# A helical minibinder against a MalT-like TPR region protein

The starting design is a 93-residue, three-helix minibinder set against a MalT-like TPR region domain-containing protein from leotiomyceta, possibly just one domain of it.

Target: MALGPKHTSTLFIVNNLGNFYANQGKLAEAEAMYSRVLQGYKMAIGPELLYSYIPALNTMFAFGDLFSRTDHKDMAKVIYIRALSGYTTV

Starting design: SEEKKKEIEGALKAVISVTLMYPPGDPKAGEALKYLVKLLELLKKYGLSLDDIEDLLDDVFDEEYEKFLGKKDEVVKRQKKRVKKKIDEVEKQ

A model of the two together, with the target as the first chain:
């Protein structure tokens, strides 16, 4: 649990850096950060609780926007639906 | 100095609060993101190690997240509407 995964506070900051890069059009950097954040949250709080942790849902939303902006509509839809499921149950 | 540390800590609390309340895509989030990056750069410039910065962020985030939980329904309601709209937009293509 402590080995490898980052604290939720650090992951929140990394997500915001991803958002900053996405706003600059640096999409590869944003993608790398969103991937690290979601994996980090999964490791820190587990796959079940991932969908009840609002910052993780917001990362999924931002990741969906990135997929949509890069013409990966199927991936965008999948992750948006996951985020919607979480927002519906919290 | 302790006074400078407290000023930066206060600014971080404000920025974290705003970014919890306004996820990306909102204009309020955009200004806060720029300020967050600048604050982190200032902390490094003034000699804080990465460990010190992480410790400070842990303390600030924990406090602001607890406050956020008291207001979360507004954010969740807003984000739920936004994501539904995004799904509809993707499906129309």
């Amino acid at each position: 649990m402590a080995l490898g995964p980052k604290h939720t506070s650090t992951l929140f900051i990394v997500n915001n850096l991803g958002n900053f890069y996405a706003n600059q059009g640096k999409l590869a950097e944003a993608e790398a950060m969103y991937s690290r954040v979601l994996q980090g949250y999964k490791m820190a709080i587990g796959p079940e609780l991932l969908y009840s942790y609002i910052p993780a849902l917001n990362t999924m939303f931002a990741f969906g926007d990135l997929f949509s902006r890069t013409d990966h509509k199927d991936m965008a839809k999948v992750i948006y639906i996951r985020a919607l499921s979480g927002y519906t149950t919290v | 100095s302790e006074e400078k540390k407290k000023e930066i800590e206060g600014a971080l609390k404000a920025v974290i609060s705003v970014t919890l309340m306004y996820p990306p895509g909102d204009p309020k989030a955009g200004e806060a993101l720029k300020y967050l990056v600048k604050l982190l750069e200032l902390l490094k410039k003034y000699g804080l190690s990465l460990d010190d910065i992480e410790d400070l962020l842990d303390d600030v985030f924990d406090e602001e997240y607890e406050k956020f939980l008291g207001k979360k329904d507004e954010v969740v309601k807003r984000q739920k509407k936004r994501v539904k709209k995004k799904i509809d937009e993707v499906e129309k293509q």

The binder's first two helices lie against the target's N-terminal helix, around Phe12, Ile13, Asn16 and Phe20. Its long third helix runs from the target's Ser9, past Ile54 and Phe61, to a hydrophobic surface formed by Tyr80, Leu84 and Tyr87. All structures and binding effects here are computed by a model, with nothing measured. Each variant is compared with the reference, the best design up to that point.

## Lys86 to Arg

The binder's Lys86, in helix 3, lies against the target's Phe61 and Tyr80 and forms a salt bridge with Asp65. Arginine here makes predicted binding stronger, and this variant becomes the reference.

Arg86 keeps those interactions and fits more snugly against Asp65. Its broad, flat guanidinium group probably suits a carboxylate flanked by aromatic rings, though contacts also shift at the binder's Pro24 and Leu40.

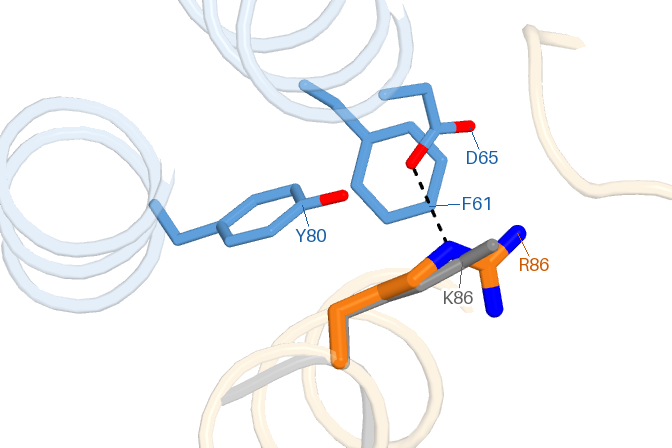
Lys86 to Arg beside the target's Phe61, Asp65 and Tyr80, with the old side chain in gray, the new one in orange and target residues in blue. In every panel, a dashed line is a polar contact in that particular model; the description keeps to bonds found in a majority of the models.

## Glu54 to Ile

Early in helix 3, the binder's Glu54 hydrogen-bonds to the target's His7. Swap in isoleucine and the binder is predicted to bind much like the reference, so Glu54 stays.

Ile54 gives up His7 and rests on the target's Thr10. A polar contact seems to have been traded for a nonpolar one of similar worth.

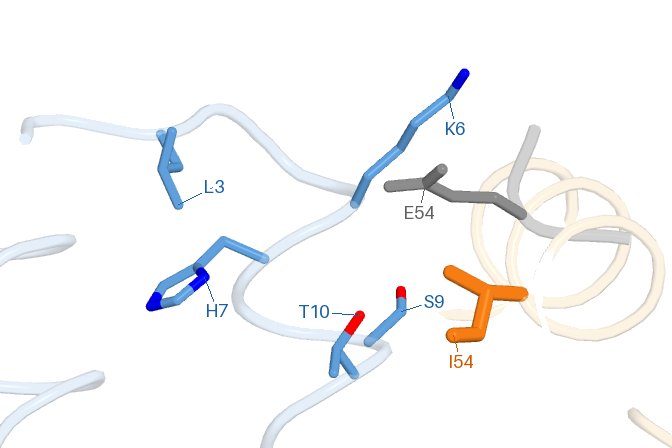
Glu54 to Ile, with the target's Leu3, Lys6, His7, Ser9 and Thr10.

## Val90 to Tyr

The binder's Val90, near the end of helix 3, touches the target's Lys73 and Tyr80. Tyrosine at this position disfavors binding in the model and is dropped.

The ring adds contacts with the target's Ala76 and Lys77 and a hydrogen bond to Ser68, but the binder's Arg86 loses its close fit against Asp65. The bulk may be disturbing a useful neighbor.

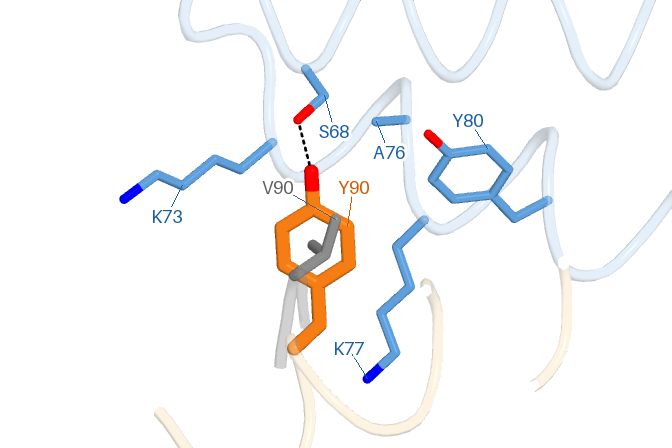
Val90 to Tyr, with the target's Ser68, Lys73, Ala76, Lys77 and Tyr80.

## Pro27 to Glu

The binder's Pro27 sits in the loop between helices 1 and 2, with no lasting contact to the target. My read on glutamate here is a probable loss in predicted affinity, so the proline stays.

Glu27 makes no stable contact either, and its own interactions cannot explain the result. Proline restricts the backbone, so it may help shape the loop that presents the binder's Pro24 to the target.

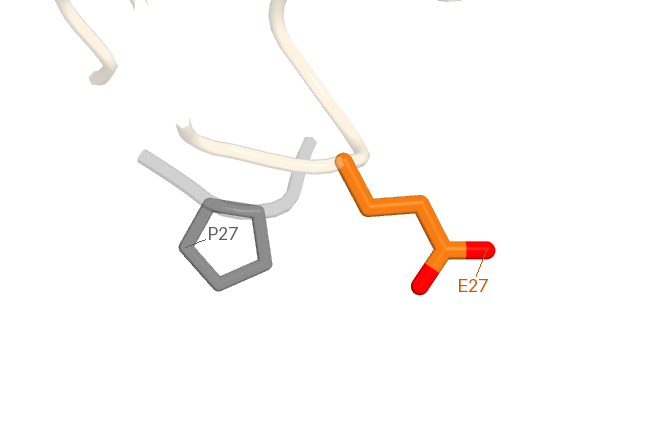
Pro27 to Glu, with the old binder laid onto the new pose and no target residue near enough to draw.

## Leu33 to Phe

In helix 2, the binder's Leu33 nestles against the target's Asn16, Asn19 and Phe20. Phenylalanine makes computed binding weaker and is not kept.

The ring trades the target's Asn19 for Leu17, while the binder's Leu36 loses touch with Asn16 and its Val37 with Phe20. In this orientation it probably unsettles the fit of helix 2.

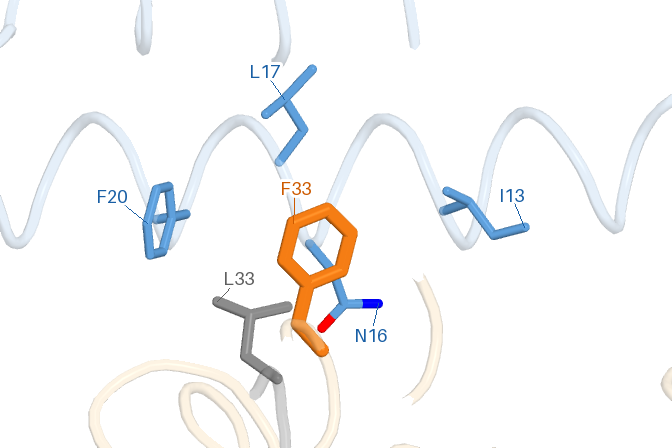
Leu33 to Phe, with the old binder laid onto the new pose and the target's Ile13, Asn16, Leu17 and Phe20 drawn.

## Val76 to Arg

The binder's Val76, midway along helix 3, meets the target's Ile54, Tyr87 and Val90. Put in arginine and the design ends up a weaker predicted binder, leaving the reference unchanged.

Arg76 keeps those partners and adds a hydrogen bond to the backbone of Tyr87. That likely fails to repay the cost of placing a long, charged side chain in a hydrophobic patch.

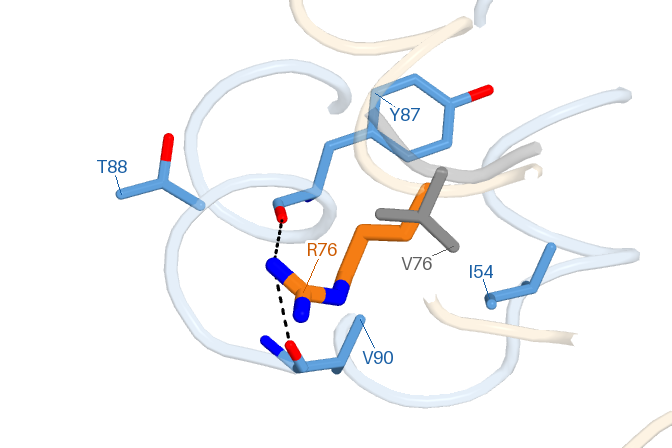
Val76 to Arg, with the target's Ile54, Tyr87, Thr88 and Val90.

## Gln79 to Asn

In the reference, the binder's Gln79 hydrogen-bonds from helix 3 to the target's Asn58 and Tyr87. Asparagine here is predicted to work against binding and is set aside.

Asn79 still bonds to Asn58 and touches Tyr87, but the hydrogen bond to the tyrosine is gone. With one methylene fewer, the amide seems too short to serve both partners.

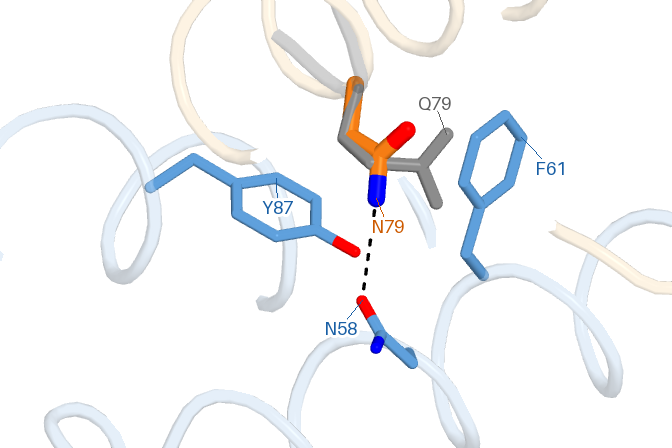
Gln79 to Asn, with the target's Asn58, Phe61 and Tyr87.

## Ala29 to Phe

The binder's Ala29, at the start of helix 2, has no persistent contact with the target. I read phenylalanine here as a likely gain in modelled affinity, and it joins Arg86 in the new reference.

Phe29 reaches the target's Asn19. The binder's Thr19 also gains a hydrogen bond to the target's Asn16 while letting go of Phe12, and the binder's Leu36 meets Phe20. The ring probably covers surface that alanine cannot reach and helps seat its neighbors.

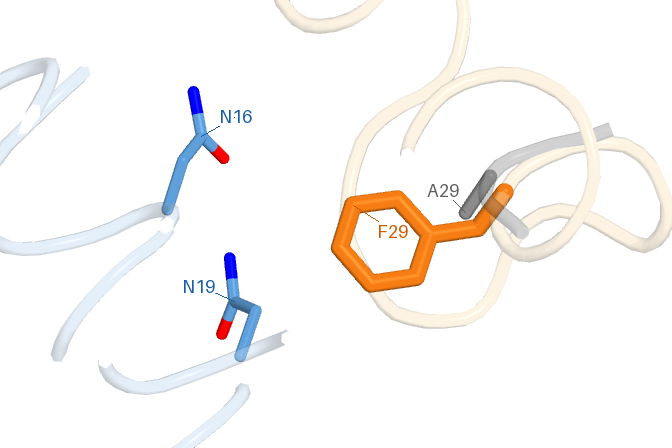
Ala29 to Phe, with the target's Asn16 and Asn19.

## Leu33 to Tyr

With Phe29 in place, the binder's Leu33 touches just the target's Asn19. Tyrosine makes predicted binding essentially no different, so leucine stays.

Tyr33 extends to the target's Phe20 and Asn23 and hydrogen-bonds to the backbone of Asn19. That bond may offset the cost of a ring here, but the earlier phenylalanine was tried without Phe29, so the hydroxyl's role is not isolated.

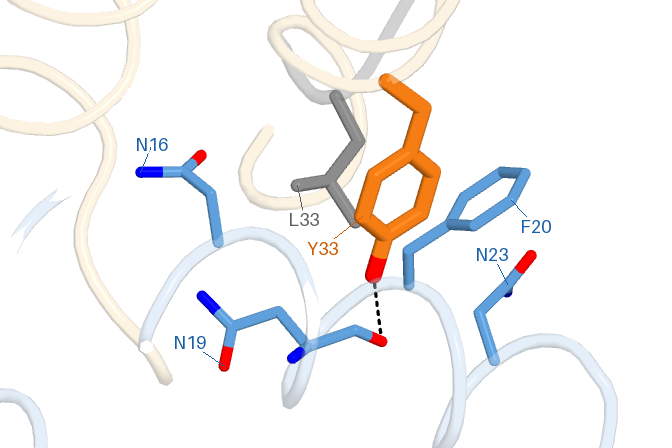
Leu33 to Tyr, with the target's Asn16, Asn19, Phe20 and Asn23.

## Phe29 to Met

The binder's Phe29 rests on the target's Asn19. Exchange it for methionine and the design is expected to bind more weakly, so the phenylalanine is retained.

Met29 holds no lasting contact, and the binder's Leu36 comes away from the target's Phe20. Together with the alanine comparison, this suggests that a rigid, flat ring matters more here than hydrophobicity alone.

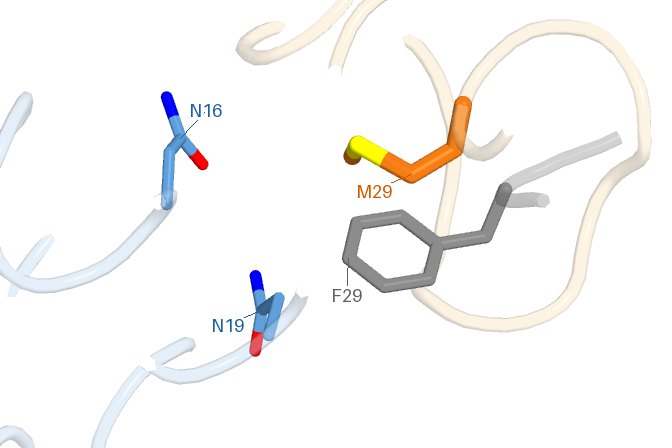
Phe29 to Met, with the target's Asn16 and Asn19.

## Leu20 to Phe

In helix 1, the binder's Leu20 leans on the target's Phe12. Phenylalanine at this site has a roughly neutral influence on computed binding and is not adopted.

The ring keeps Phe12 and also reaches the target's Pro55, while the binder's Pro23 parts from Asn58. There appears to be room for a larger hydrophobic group, with little reward for filling it.

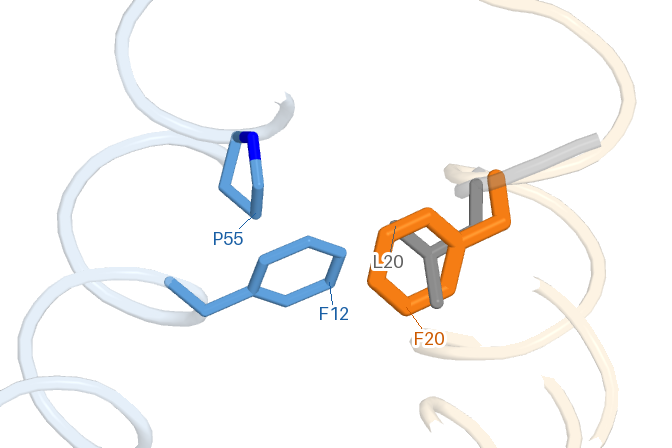
Leu20 to Phe, with the target's Phe12 and Pro55.

## Val90 to Ile

The binder's Val90 still sits against the target's Lys73 and Tyr80. My read on isoleucine is probably no real difference in predicted affinity, and valine remains.

Ile90 keeps Tyr80 and exchanges Lys73 for Ala76 and Lys77, leaving contacts elsewhere undisturbed. The site seems to accept an extra methyl group more readily than a whole tyrosine ring.

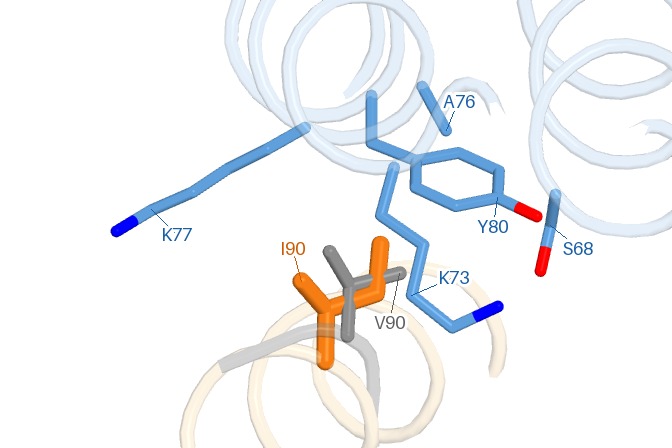
Val90 to Ile, with the target's Ser68, Lys73, Ala76, Lys77 and Tyr80.

## Leu50 to Lys

At the beginning of helix 3, the binder's Leu50 touches the target's Ile13. Lysine leaves modelled binding about the same, and the reference stands.

Lys50 has no stable partner, and the hydrogen bonds from the binder's Glu54 to His7 and Gln79 to Asn58 disappear. These losses go unpunished, suggesting that those contacts contribute little.

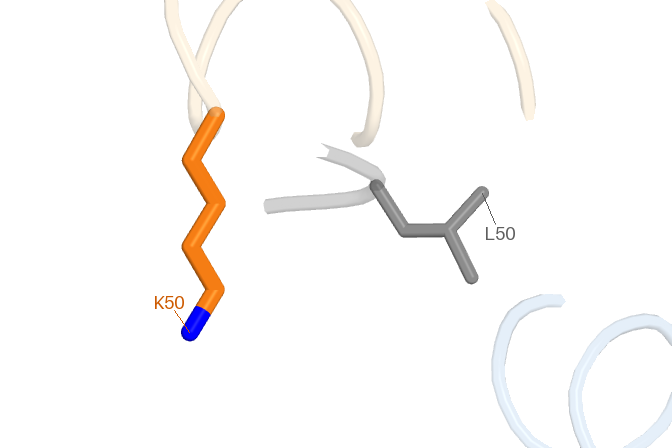
Leu50 to Lys, with the old binder laid onto the new pose and no target residue near enough to draw.

## Lys80 to Phe

The binder's Lys80, in helix 3, lies across the target's Leu84, Tyr87 and Thr88. Swap in phenylalanine and the design is predicted to bind about as well as before, so lysine stays.

Phe80 keeps Leu84 and Tyr87 but misses Thr88. Lysine's aliphatic stem probably already supplies the nonpolar cover this surface can use.

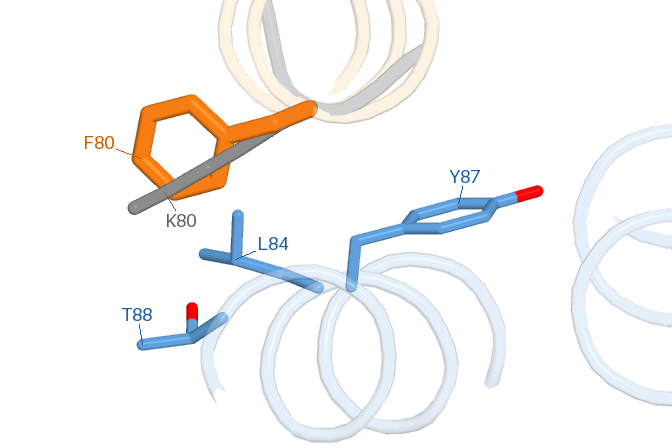
Lys80 to Phe, with the target's Leu84, Tyr87 and Thr88.

## Lys84 to Ala

One turn further along, the binder's Lys84 touches the target's Leu84. Alanine here neither favors nor disfavors predicted binding appreciably and is not carried forward.

Ala84 no longer reaches the target, and the binder's Lys80 also slips off that leucine. Both contacts are probably peripheral.

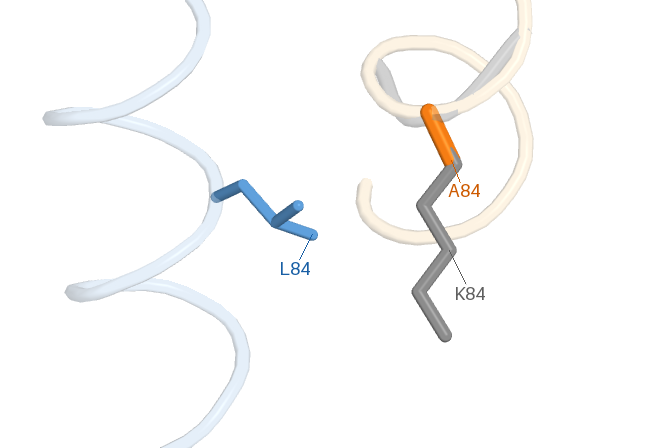
Lys84 to Ala, with the target's Leu84.

## Ile87 to Met

The binder's Ile87 fits from helix 3 against the target's Tyr80, Ile81 and Leu84. I read methionine as probably no real change in computed affinity, and isoleucine stays.

Met87 meets the same residues. This patch seems to accept either a branched or a flexible hydrophobic side chain of about this size.

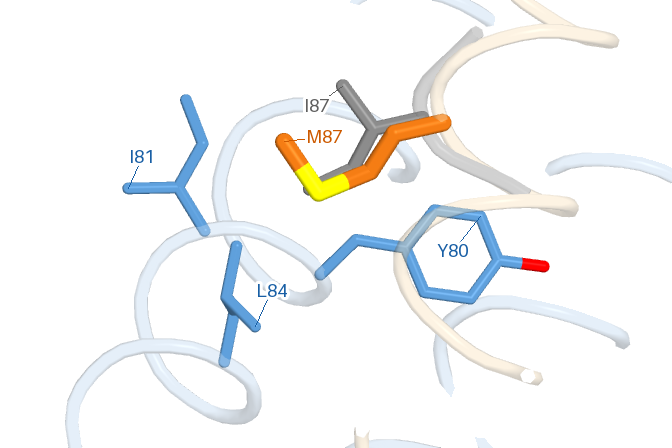
Ile87 to Met, with the target's Tyr80, Ile81 and Leu84.

## Val83 to Leu

The binder's Val83, in helix 3, is surrounded by the target's Phe61, Tyr80, Leu84 and Tyr87. Leucine makes little difference to expected binding and is not kept.

Leu83 also reaches the target's Ala83, but the binder's Val76 loses touch with Ile54, and Gln79 loses its bond to Asn58. Better filling of the pocket may be offset by small shifts along the helix.

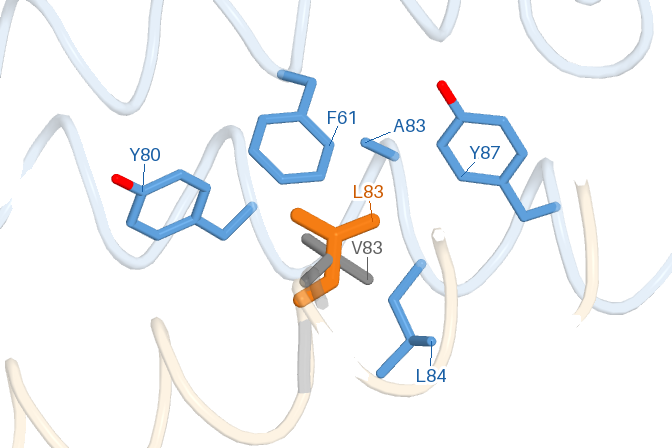
Val83 to Leu, with the target's Phe61, Tyr80, Ala83, Leu84 and Tyr87.

## Val76 to Ala

The binder's Val76 remains in contact with the target's Ile54, Tyr87 and Val90. Put in alanine and the design is modelled to bind much as the reference does, so valine stays.

Ala76 only grazes those residues. Since shrinking the side chain costs little, the earlier trouble with arginine probably comes from its charge or bulk rather than from losing valine.

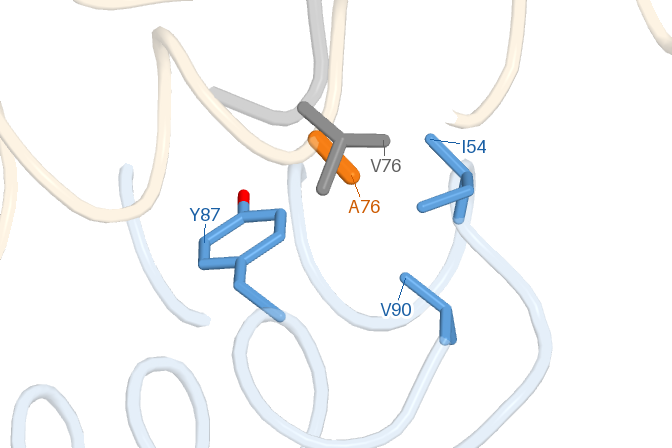
Val76 to Ala, with the target's Ile54, Tyr87 and Val90.

## The resulting design

The best design carries Lys86 to Arg and Ala29 to Phe. Its predicted binding is far better than that of the starting design, and its interface is modelled with confidence.

Final design: SEEKKKEIEGALKAVISVTLMYPPGDPKFGEALKYLVKLLELLKKYGLSLDDIEDLLDDVFDEEYEKFLGKKDEVVKRQKKRVKKRIDEVEKQ

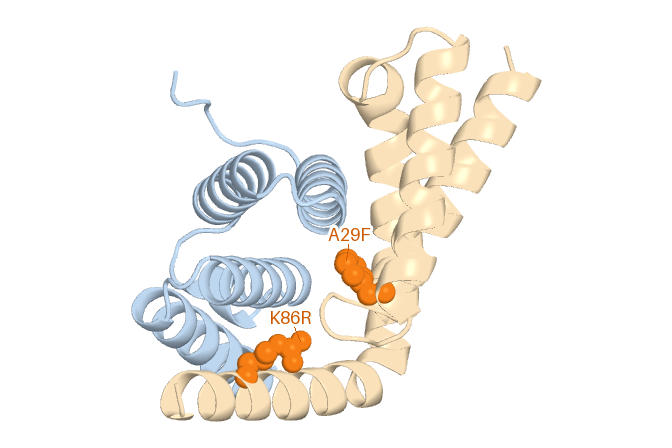
The whole final complex, with the target in pale blue, the binder in pale orange and the mutated side chains, Phe29 and Arg86, as orange spheres.

## What this target wants from a binder

The predictions favor a hydrophobic stripe along the binder's helix 3, with medium-sized nonpolar residues at positions 83, 87 and 90 covering the target's surface around Tyr80 and Leu84. Beside that stripe, they prefer arginine to lysine at binder position 86, facing the target's Asp65, and glutamine to asparagine at 79, where it reaches both Asn58 and Tyr87.

Against the target's N-terminal helix, they favor phenylalanine at binder position 29, over Asn19, supported by a hydrophobic residue at 20 and leucine or tyrosine at 33. Binder positions 50, 54, 80 and 84 tolerate the changes tried, and a small nonpolar residue suffices at 76.

The predictions argue against tyrosine at binder position 90, arginine at 76, methionine at 29, glutamate in place of the loop's Pro27 and, at least alongside Ala29, phenylalanine at 33. An extra contact or hydrogen bond often brings no predicted gain, so each new side chain is best judged by how it fits with its neighbors.